Fitting an antibody to a monooxygenase surface of mixed charges and aromatic rings

A protein surface that mixes charged side chains with aromatic rings poses an awkward chemical problem. A binder has to cover the greasy parts while leaving every nearby charge with either water or a partner. Our example is an antibiotic biosynthesis monooxygenase from the Bacteroidota/Chlorobiota group, and the binder is an antibody Fv. Nothing here is measured: the structures and the effects on binding all come from computational prediction.

The target sequence: MPKPLIRIVTMTFRPECAAAFVQLFDSVSDRIRRSPGCRHLTLLRDVDHPARFTTYSVWDSQDHLDDYRATTLFETTWKETKSMFAEPPVATSYVVERSDGAITSNQPLAGT

The starting Fv: VH: EVQLVESGGGLIQPGGSLRLSCAASGFTFSKYSMSWVRQAPGKGLEWVSVILPTGITNYADSVKGRFTISRDNSKNTLYLQMSSLRAEDTAVYYCAREGFFRFDYWGQGTMVTVSS VL: DIQMTQSPFTLSASVGDRVTITCRASQSVDEYLNWYQQKPGKAPKLLIYAAKKLQSGVPSRFSGSESGTDFTLTISSLQPEDFATYYCQQDFGSPTTFGQGTKVEIK

Predicted complex (target, then binder):
């Protein structure tokens, strides 16, 4: 059974653009989440850097992520997003090596 | 046929101002992001600025605060207003159309020389 | 900024040679890597986009490949019209950035 792909993208925005980025994400997040093979999409804000955000997404495979990145939805979203950067983005893909609990669910984790 | 024609280059003194124009034809101008890319004599390519169809702009750090990109969609024209010009701004300035994360069409460029 | 390092800076070759130009990104740029050709006194021309896709109207002797942050432009059999300077460019980050160029000269 193929392992899911986890995609982590960290983006640092000019401070005046942080709110605009969150609005952009909100306007497209539902469509991104509905992309074929997308299992999860979360936007995180760095606790120590209020204009630094990370997207955490889970995909059925590299091919599903690659297909999404070839869409007009991705093209328009990323072009607008990157115009607001203060620093180059960093994107890395992972497969799960070990897991001790679910992080894609609203259910409480065991051992609170 | 996509065509991009730059104009407005010339010789200017340091601290001076100059406005470049790029006349576009052969495509729906308002749907495309447009960039300025420059090339100093004998040097490589350097991206200068972009304007998106939405009107969002961005600039290279070397020109922020001195250059302003704009577009007039009714005239199919891209502009670059340059002020506080420096010797290091001397270059051929190209107008470029952005396709899907690439510059798929370029003008032939207009020369800007900043010299005392 | 994402730095793009090309090698070699200059390459001498004969018509018919297989030519390989490399470009290394200072970090991952996904597949948002393009190759341009520029002849003296002319504007750049797009050859390859998305690391390996051939632009319309570009001869099939041109190809692109990637491995991690390393990207390669290959000309399988060099033609007289291929003597030019070649640039790679990433468009993943902002600013978009170019390599320093590789001049392909006649031997």
């Amino acid at each position: 059974m193929p392992k899911p792909l986890i995609r982590i993208v960290t983006m640092t925005f000019r401070p005046e653009c942080a709110a605009a980025f969150v609005q952009l994400f909100d306007s497209v997040s539902d469509r991104i989440r509905r992309s074929p093979g997308c299992r999860h999409l979360t936007l995180l804000r760095d606790v120590d850097h209020p204009a630094r955000f990370t997207t955490y997404s889970v995909w059925d495979s590299q091919d599903h992520l690659d297909d999404y990145r070839a869409t007009t939805l991705f093209e328009t979203t990323w072009k607008e997003t990157k115009s607001m950067f203060a620093e180059p983005p960093v994107a890395t893909s992972y497969v799960v090596e070990r897991s001790d609990g679910a992080i894609t669910s609203n259910q409480p984790l065991a051992g609170t | 046929e996509v065509q991009l024609v730059e104009s407005g280059g010339g010789l200017i003194q340091p601290g001076g101002s100059l406005r470049l124009s790029c006349a576009a034809s052969g495509f729906t101008f308002s749907k495309y992001s447009m960039s300025w890319v420059r090339q100093a004599p004998g040097k490589g390519l350097e991206w200068v600025s972009v304007i998106l169809p939405t009107g969002i702009t961005n600039y290279a750090d070397s020109v922020k605060g001195r250059f302003t990109i704009s577009r007039d969609n009714s005239k199919n024209t891209l502009y670059l207003q340059m002020s506080s010009l420096r010797a290091e701004d001397t270059a051929v300035y190209y107008c470029a159309r952005e396709g899907f994360f690439r510059f798929d069409y370029w003008g032939q460029g207009t020369m800007v020389t900043v010299s005392s | 900024d994402i730095q793009m390092t090309q090698s070699p800076f200059t390459l001498s070759a004969s018509v018919g040679d297989r030519v390989t130009i490399t470009c290394r990104a200072s970090q991952s740029v996904d597949e948002y890597l393009n190759w341009y050709q520029q002849k003296p006194g002319k504007a750049p021309k797009l050859l390859i986009y998305a690391a390996k896709k051939l632009q319309s109207g570009v001869p099939s002797r041109f190809s692109g490949s990637e491995s991690g942050t390393d990207f390669t432009l290959t000309i399988s059999s060099l033609q007289p019209e291929d003597f030019a300077t070649y640039y790679c460019q990433q468009d993943f980050g902002s600013p978009t950035t170019f390599g320093q160029g590789t001049k392909v000269e006649i031997k």

Numbering runs sequentially along each chain rather than following an antibody scheme. Binder residues are marked heavy or light, and all others belong to the target. The site is mostly helical, with the aromatics F74 and W78 among the charges of R69, E75, K79, E80 and K82. Each mutant is built on the current lead, the best design so far, and compared with it.

1. The mutant carrying light E31I is predicted to underperform the starting design in binding the target. Neither the glutamate nor the isoleucine keeps a steady contact with the target from this CDR-L1 position, so direct contacts do not explain the loss. The starting design remains the lead.

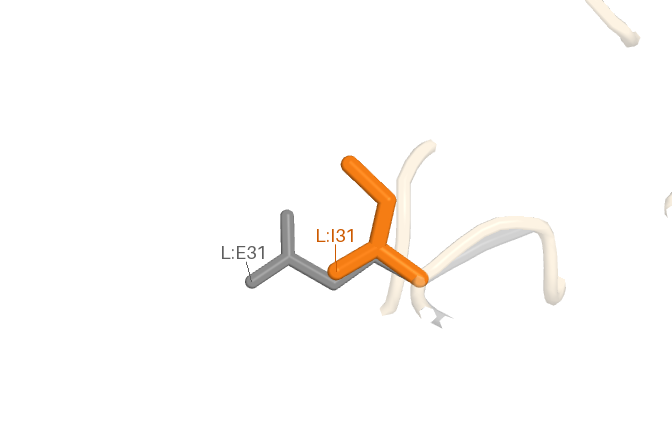
Light E31I, with no target residue near enough to draw; close-ups show the old side chain in gray, the new one in orange and target residues in blue. Each close-up shows one of several predicted models, with close polar atoms joined by dashes; the discussion ignores those that don't recur across predictions.

2. Adding heavy I56N should make binding little different. In CDR-H2, the isoleucine rests against E80. Asparagine keeps that contact and adds a hydrogen bond, and heavy T54 gains one to E80 too. A polar neighbor seems a natural match for a carboxylate, but the new bonds may only repay the cost of displacing water. The substitution is not kept.

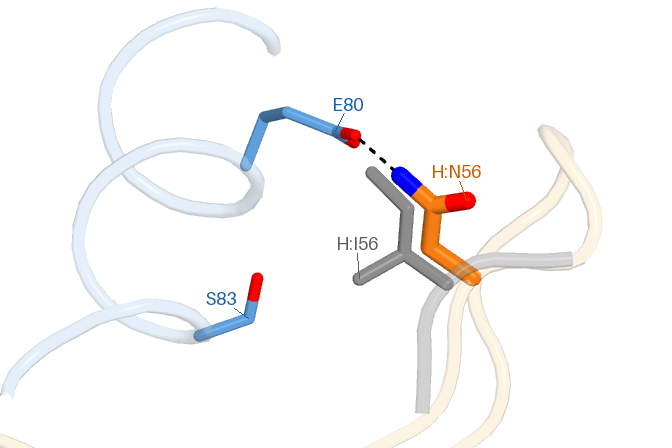
Heavy I56N beside target E80 and S83.

3. Light Y32F leaves the predicted hold on the target tighter. Both rings lie against F74 from CDR-L1, and they differ only by a hydroxyl. The contacts offer no clear reason for the gain, though a plain hydrocarbon ring may sit more comfortably beside another phenylalanine. This mutant becomes the lead.

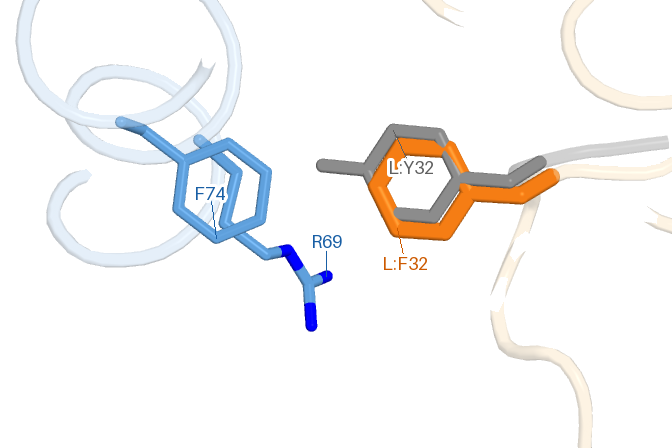
Light Y32F with target R69 and F74.

4. With light S28P/F92W, the binder is expected to outperform the current lead. In CDR-L3, tryptophan retains the phenylalanine's backbone hydrogen bond to W78 and its packing against W78, P89 and A91. It also adds a hydrogen bond to the P89 backbone, something an indole can offer and a phenyl ring cannot. The proline in CDR-L1 gives up the serine's glancing contact with A91. Nearby, light D30 gains a backbone hydrogen bond to R69, while light E31 loses a salt bridge to R69 seen in the preceding lead. The two substitutions cannot be credited separately, and both are carried forward.

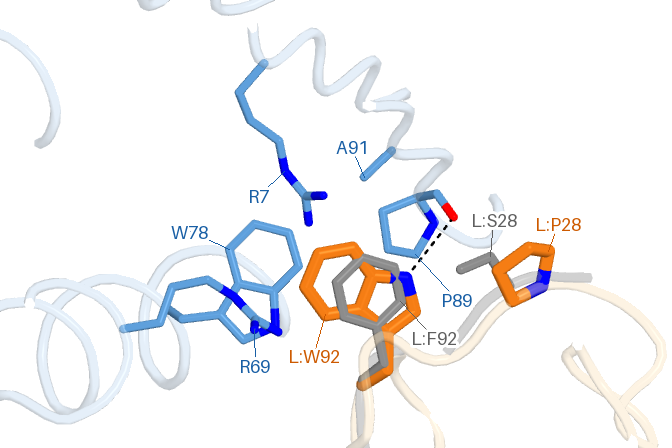
Light S28P/F92W among target R7, R69, W78, P89 and A91.

5. Introducing heavy G99R should weaken binding. This CDR-H3 glycine hydrogen bonds to K79 through its backbone, whereas arginine only grazes E75 and K79. Next door, heavy F100 trades its contact with A70 for one with T71 and gains a backbone hydrogen bond to E75. A long, positive side chain probably shifts the loop away from its fit against the lysine. Glycine stays.

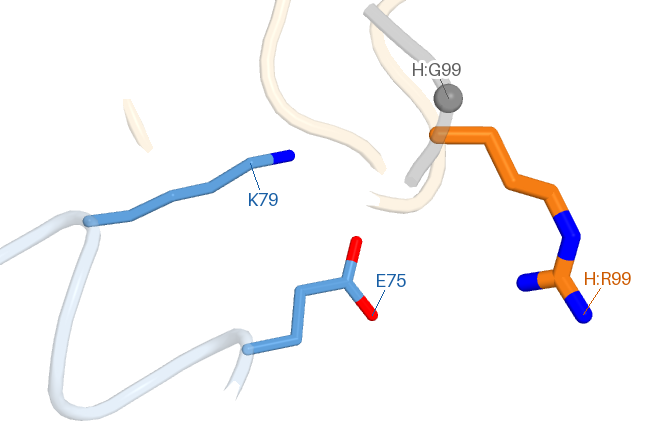
Heavy G99R near target E75 and K79.

6. Heavy I56N, now tried on the updated lead, leaves the modelled grip about as it was. This time the asparagine only brushes E80, where isoleucine packs against it. The hydrogen bond seen earlier is apparently not dependable, and the lead keeps its isoleucine.

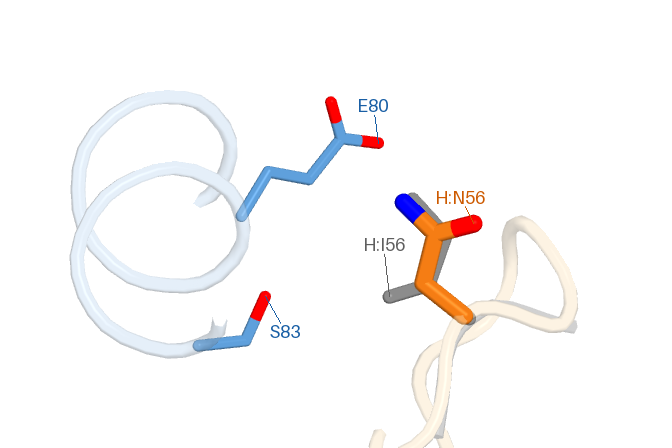
Heavy I56N on the updated lead, with target E80 and S83.

7. The mutant bearing heavy N58D and light F32Y is predicted to fall far short of the current lead. In CDR-H2, aspartate still touches S83 but loses the asparagine's hydrogen bond to its backbone, plausibly because a carboxylate has no hydrogen to donate. Tyrosine keeps the packing against R69 and F74 and adds a hydrogen bond to R69, yet it also undoes the favorable change in mutant 3. Both may contribute to the loss, and neither is kept.

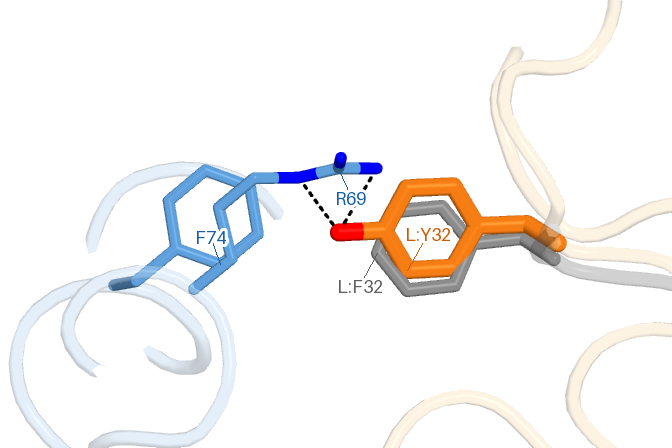
Light F32Y next to target R69 and F74.

8. Adding heavy F101N should make binding much weaker. This CDR-H3 phenylalanine nestles among F74, E75, W78 and K79, and asparagine replaces all of that with a hydrogen bond to K82. Other contacts rearrange: heavy G99 lets go of K79, heavy F100 leaves A70, and light F32 reaches W78. A small amide presumably cannot fill a space lined by aromatic rings and the carbon stems of charged residues. The lead is unchanged.

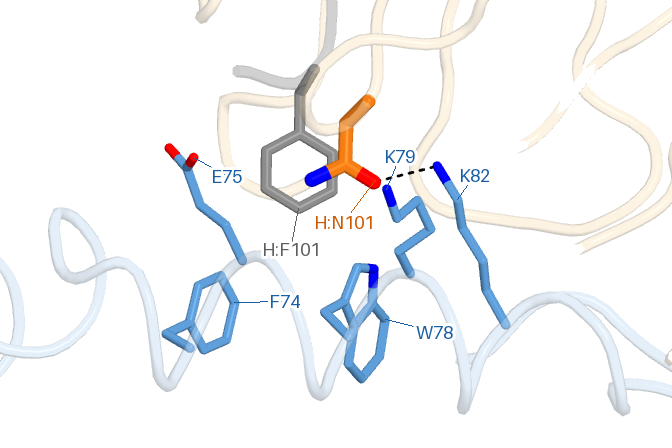
Heavy F101N among target F74, E75, W78, K79 and K82.

9. Light S94D leaves the computed hold far looser. Serine and aspartate both lie against K82 from CDR-L3, but the new charge forms no salt bridge, and heavy N58 loses its hydrogen bond to the S83 backbone. K82 already pairs with light D91, so a second carboxylate may shed water and get little in return. Serine is retained.

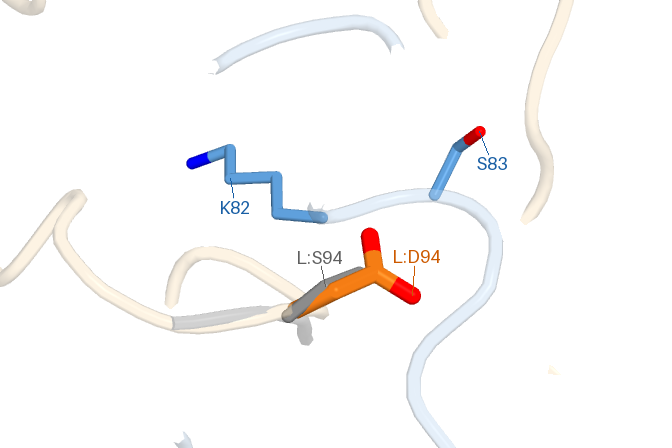
Light S94D beside target K82 and S83.

10. Carrying heavy L52V/N58R, the binder is predicted to underperform the current lead by a wide margin. In CDR-H2, leucine packs against K79 and E80, while the shorter valine makes no lasting contact. Arginine still touches S83 and exchanges the hydrogen bond to that backbone for one to the F85 backbone, but it brings a positive charge close to R14. Heavy G99 also loses its bond to K79. Lost packing and charge repulsion are both plausible causes, and the pair is dropped.

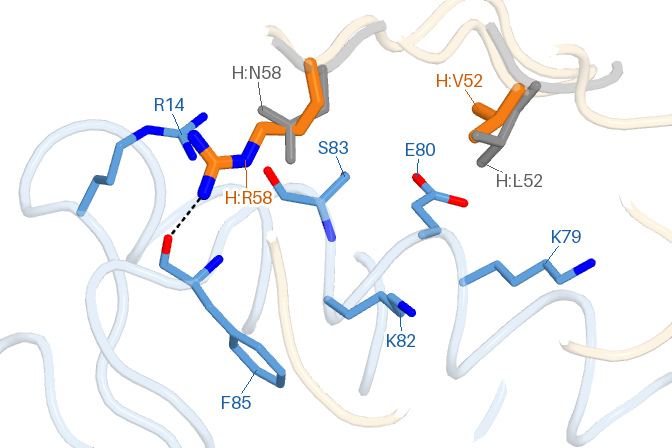
Heavy L52V/N58R with target R14, K79, E80, K82, S83 and F85.

11. Introducing heavy G99K should weaken binding. Lysine gives up the glycine's backbone hydrogen bond to K79 and just skims E75, and heavy N58 loses its bond to S83. A new salt bridge from heavy E98 to K79 and a backbone bond from heavy F100 to E75 apparently do not compensate. As with arginine, either bulk or charge could be responsible, so glycine stays.

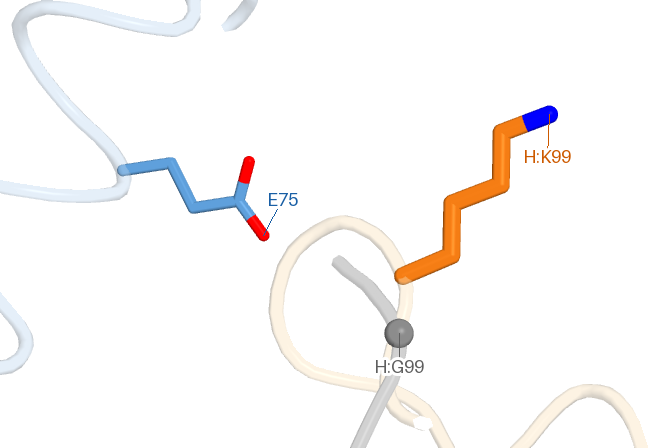
Heavy G99K near target E75.

12. Heavy I56T leaves the predicted grip tighter. Threonine keeps the packing against E80 and adds a hydrogen bond, while heavy T54 now both touches and hydrogen bonds to the same glutamate. Asparagine makes similar bonds in mutant 2 with no gain, so polarity alone is an unlikely explanation. Threonine may do better because it supplies a donor while preserving isoleucine's branching near the backbone. This mutant becomes the lead.

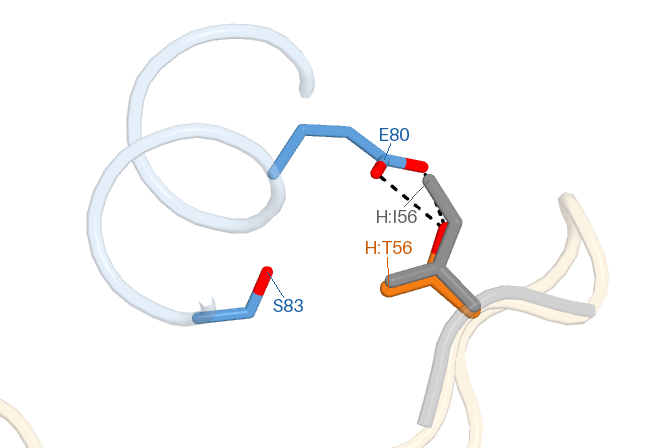
Heavy I56T beside target E80 and S83.

13. The mutant with heavy L52G is expected to bind far less well than the current lead. Glycine makes none of the leucine's contacts with K79 and E80, and heavy T54 and T56 both lose their hydrogen bonds to E80. The leucine therefore seems to support the neighboring polar contacts as well as covering the helix. It stays in place.

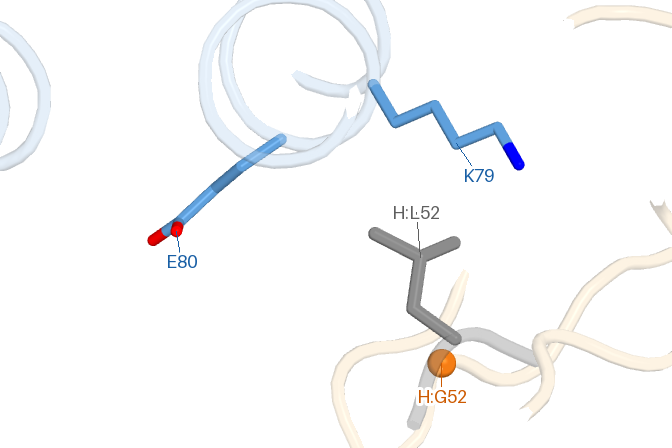
Heavy L52G with target K79 and E80.

14. Adding heavy S33W and light F32D should make binding much weaker, although the model cannot place this mutant on the target with confidence. In the lead, the CDR-H1 serine only just reaches K79, and light F32 lies against R69 and F74. Tryptophan might crowd the interface, and aspartate removes a ring from beside F74, but without a reliable structure these are guesses. Neither is kept.

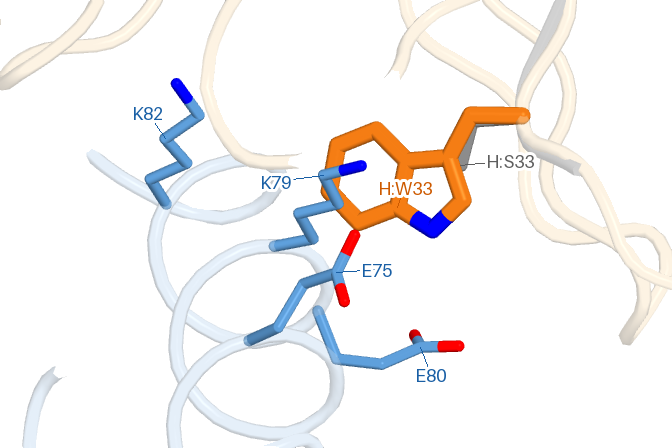
Heavy S33W, laid onto the earlier design's pose, with target E75, K79, E80 and K82.

15. Heavy F100L leaves the modelled hold looser. The CDR-H3 phenylalanine spans A70 and E75. Leucine keeps E75 and gains a backbone hydrogen bond to it, but no longer reaches A70, and heavy G99 loses its bond to K79. The broader ring probably helps seat the loop, and it is retained.

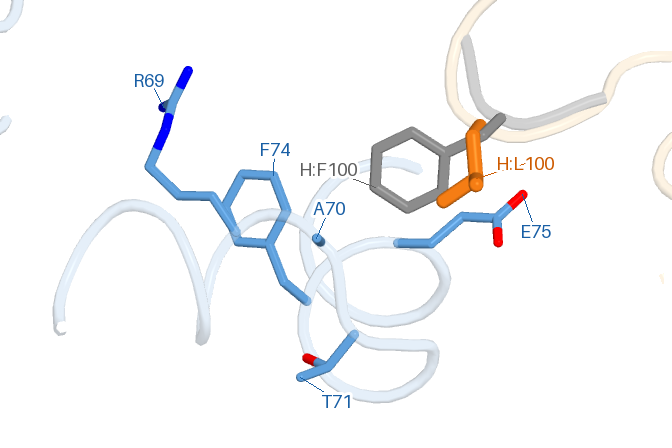
Heavy F100L among target R69, A70, T71, F74 and E75.

The best design overall is mutant 12, which combines heavy I56T with light S28P/Y32F/F92W. It is predicted to bind far better than the starting Fv, and its interface is modelled with confidence.

Its sequence: VH: EVQLVESGGGLIQPGGSLRLSCAASGFTFSKYSMSWVRQAPGKGLEWVSVILPTGTTNYADSVKGRFTISRDNSKNTLYLQMSSLRAEDTAVYYCAREGFFRFDYWGQGTMVTVSS VL: DIQMTQSPFTLSASVGDRVTITCRASQPVDEFLNWYQQKPGKAPKLLIYAAKKLQSGVPSRFSGSESGTDFTLTISSLQPEDFATYYCQQDWGSPTTFGQGTKVEIK

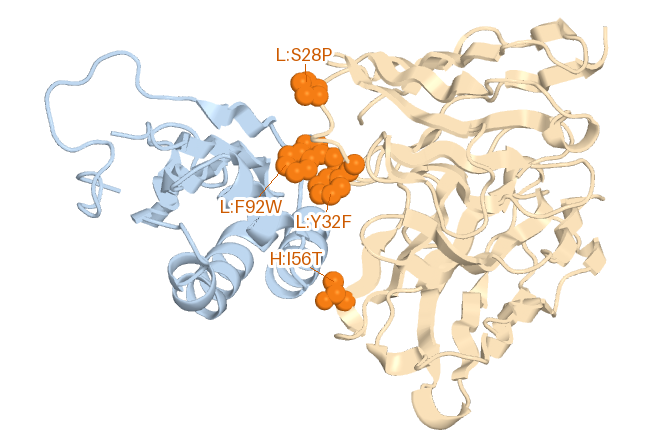
The final complex, with the target in pale blue, the binder in pale orange and the side chains that differ from the start as orange spheres.

So what does this target want? The predictions favor aromatic rings along the helical face: heavy F101 among F74, W78 and their neighbors, heavy F100 across A70 and E75, and light F32, without a hydroxyl, against F74 and R69. Light W92 covers W78, P89 and A91, though its benefit is seen only together with light P28. Around K79 and E80, they favor leucine at heavy 52, glycine at heavy 99, and small hydroxyl donors at heavy 54 and 56.

The best design meets the target's positive charges with light D30 at R7 and R69, light D91 at K82, and heavy E98 at K79, while heavy N58 and light S94 remain neutral. The predictions argue against shrinking the packing residues, putting long positive side chains at heavy 99, replacing light E31 with isoleucine, or adding an acid at light 94 simply because a lysine is close.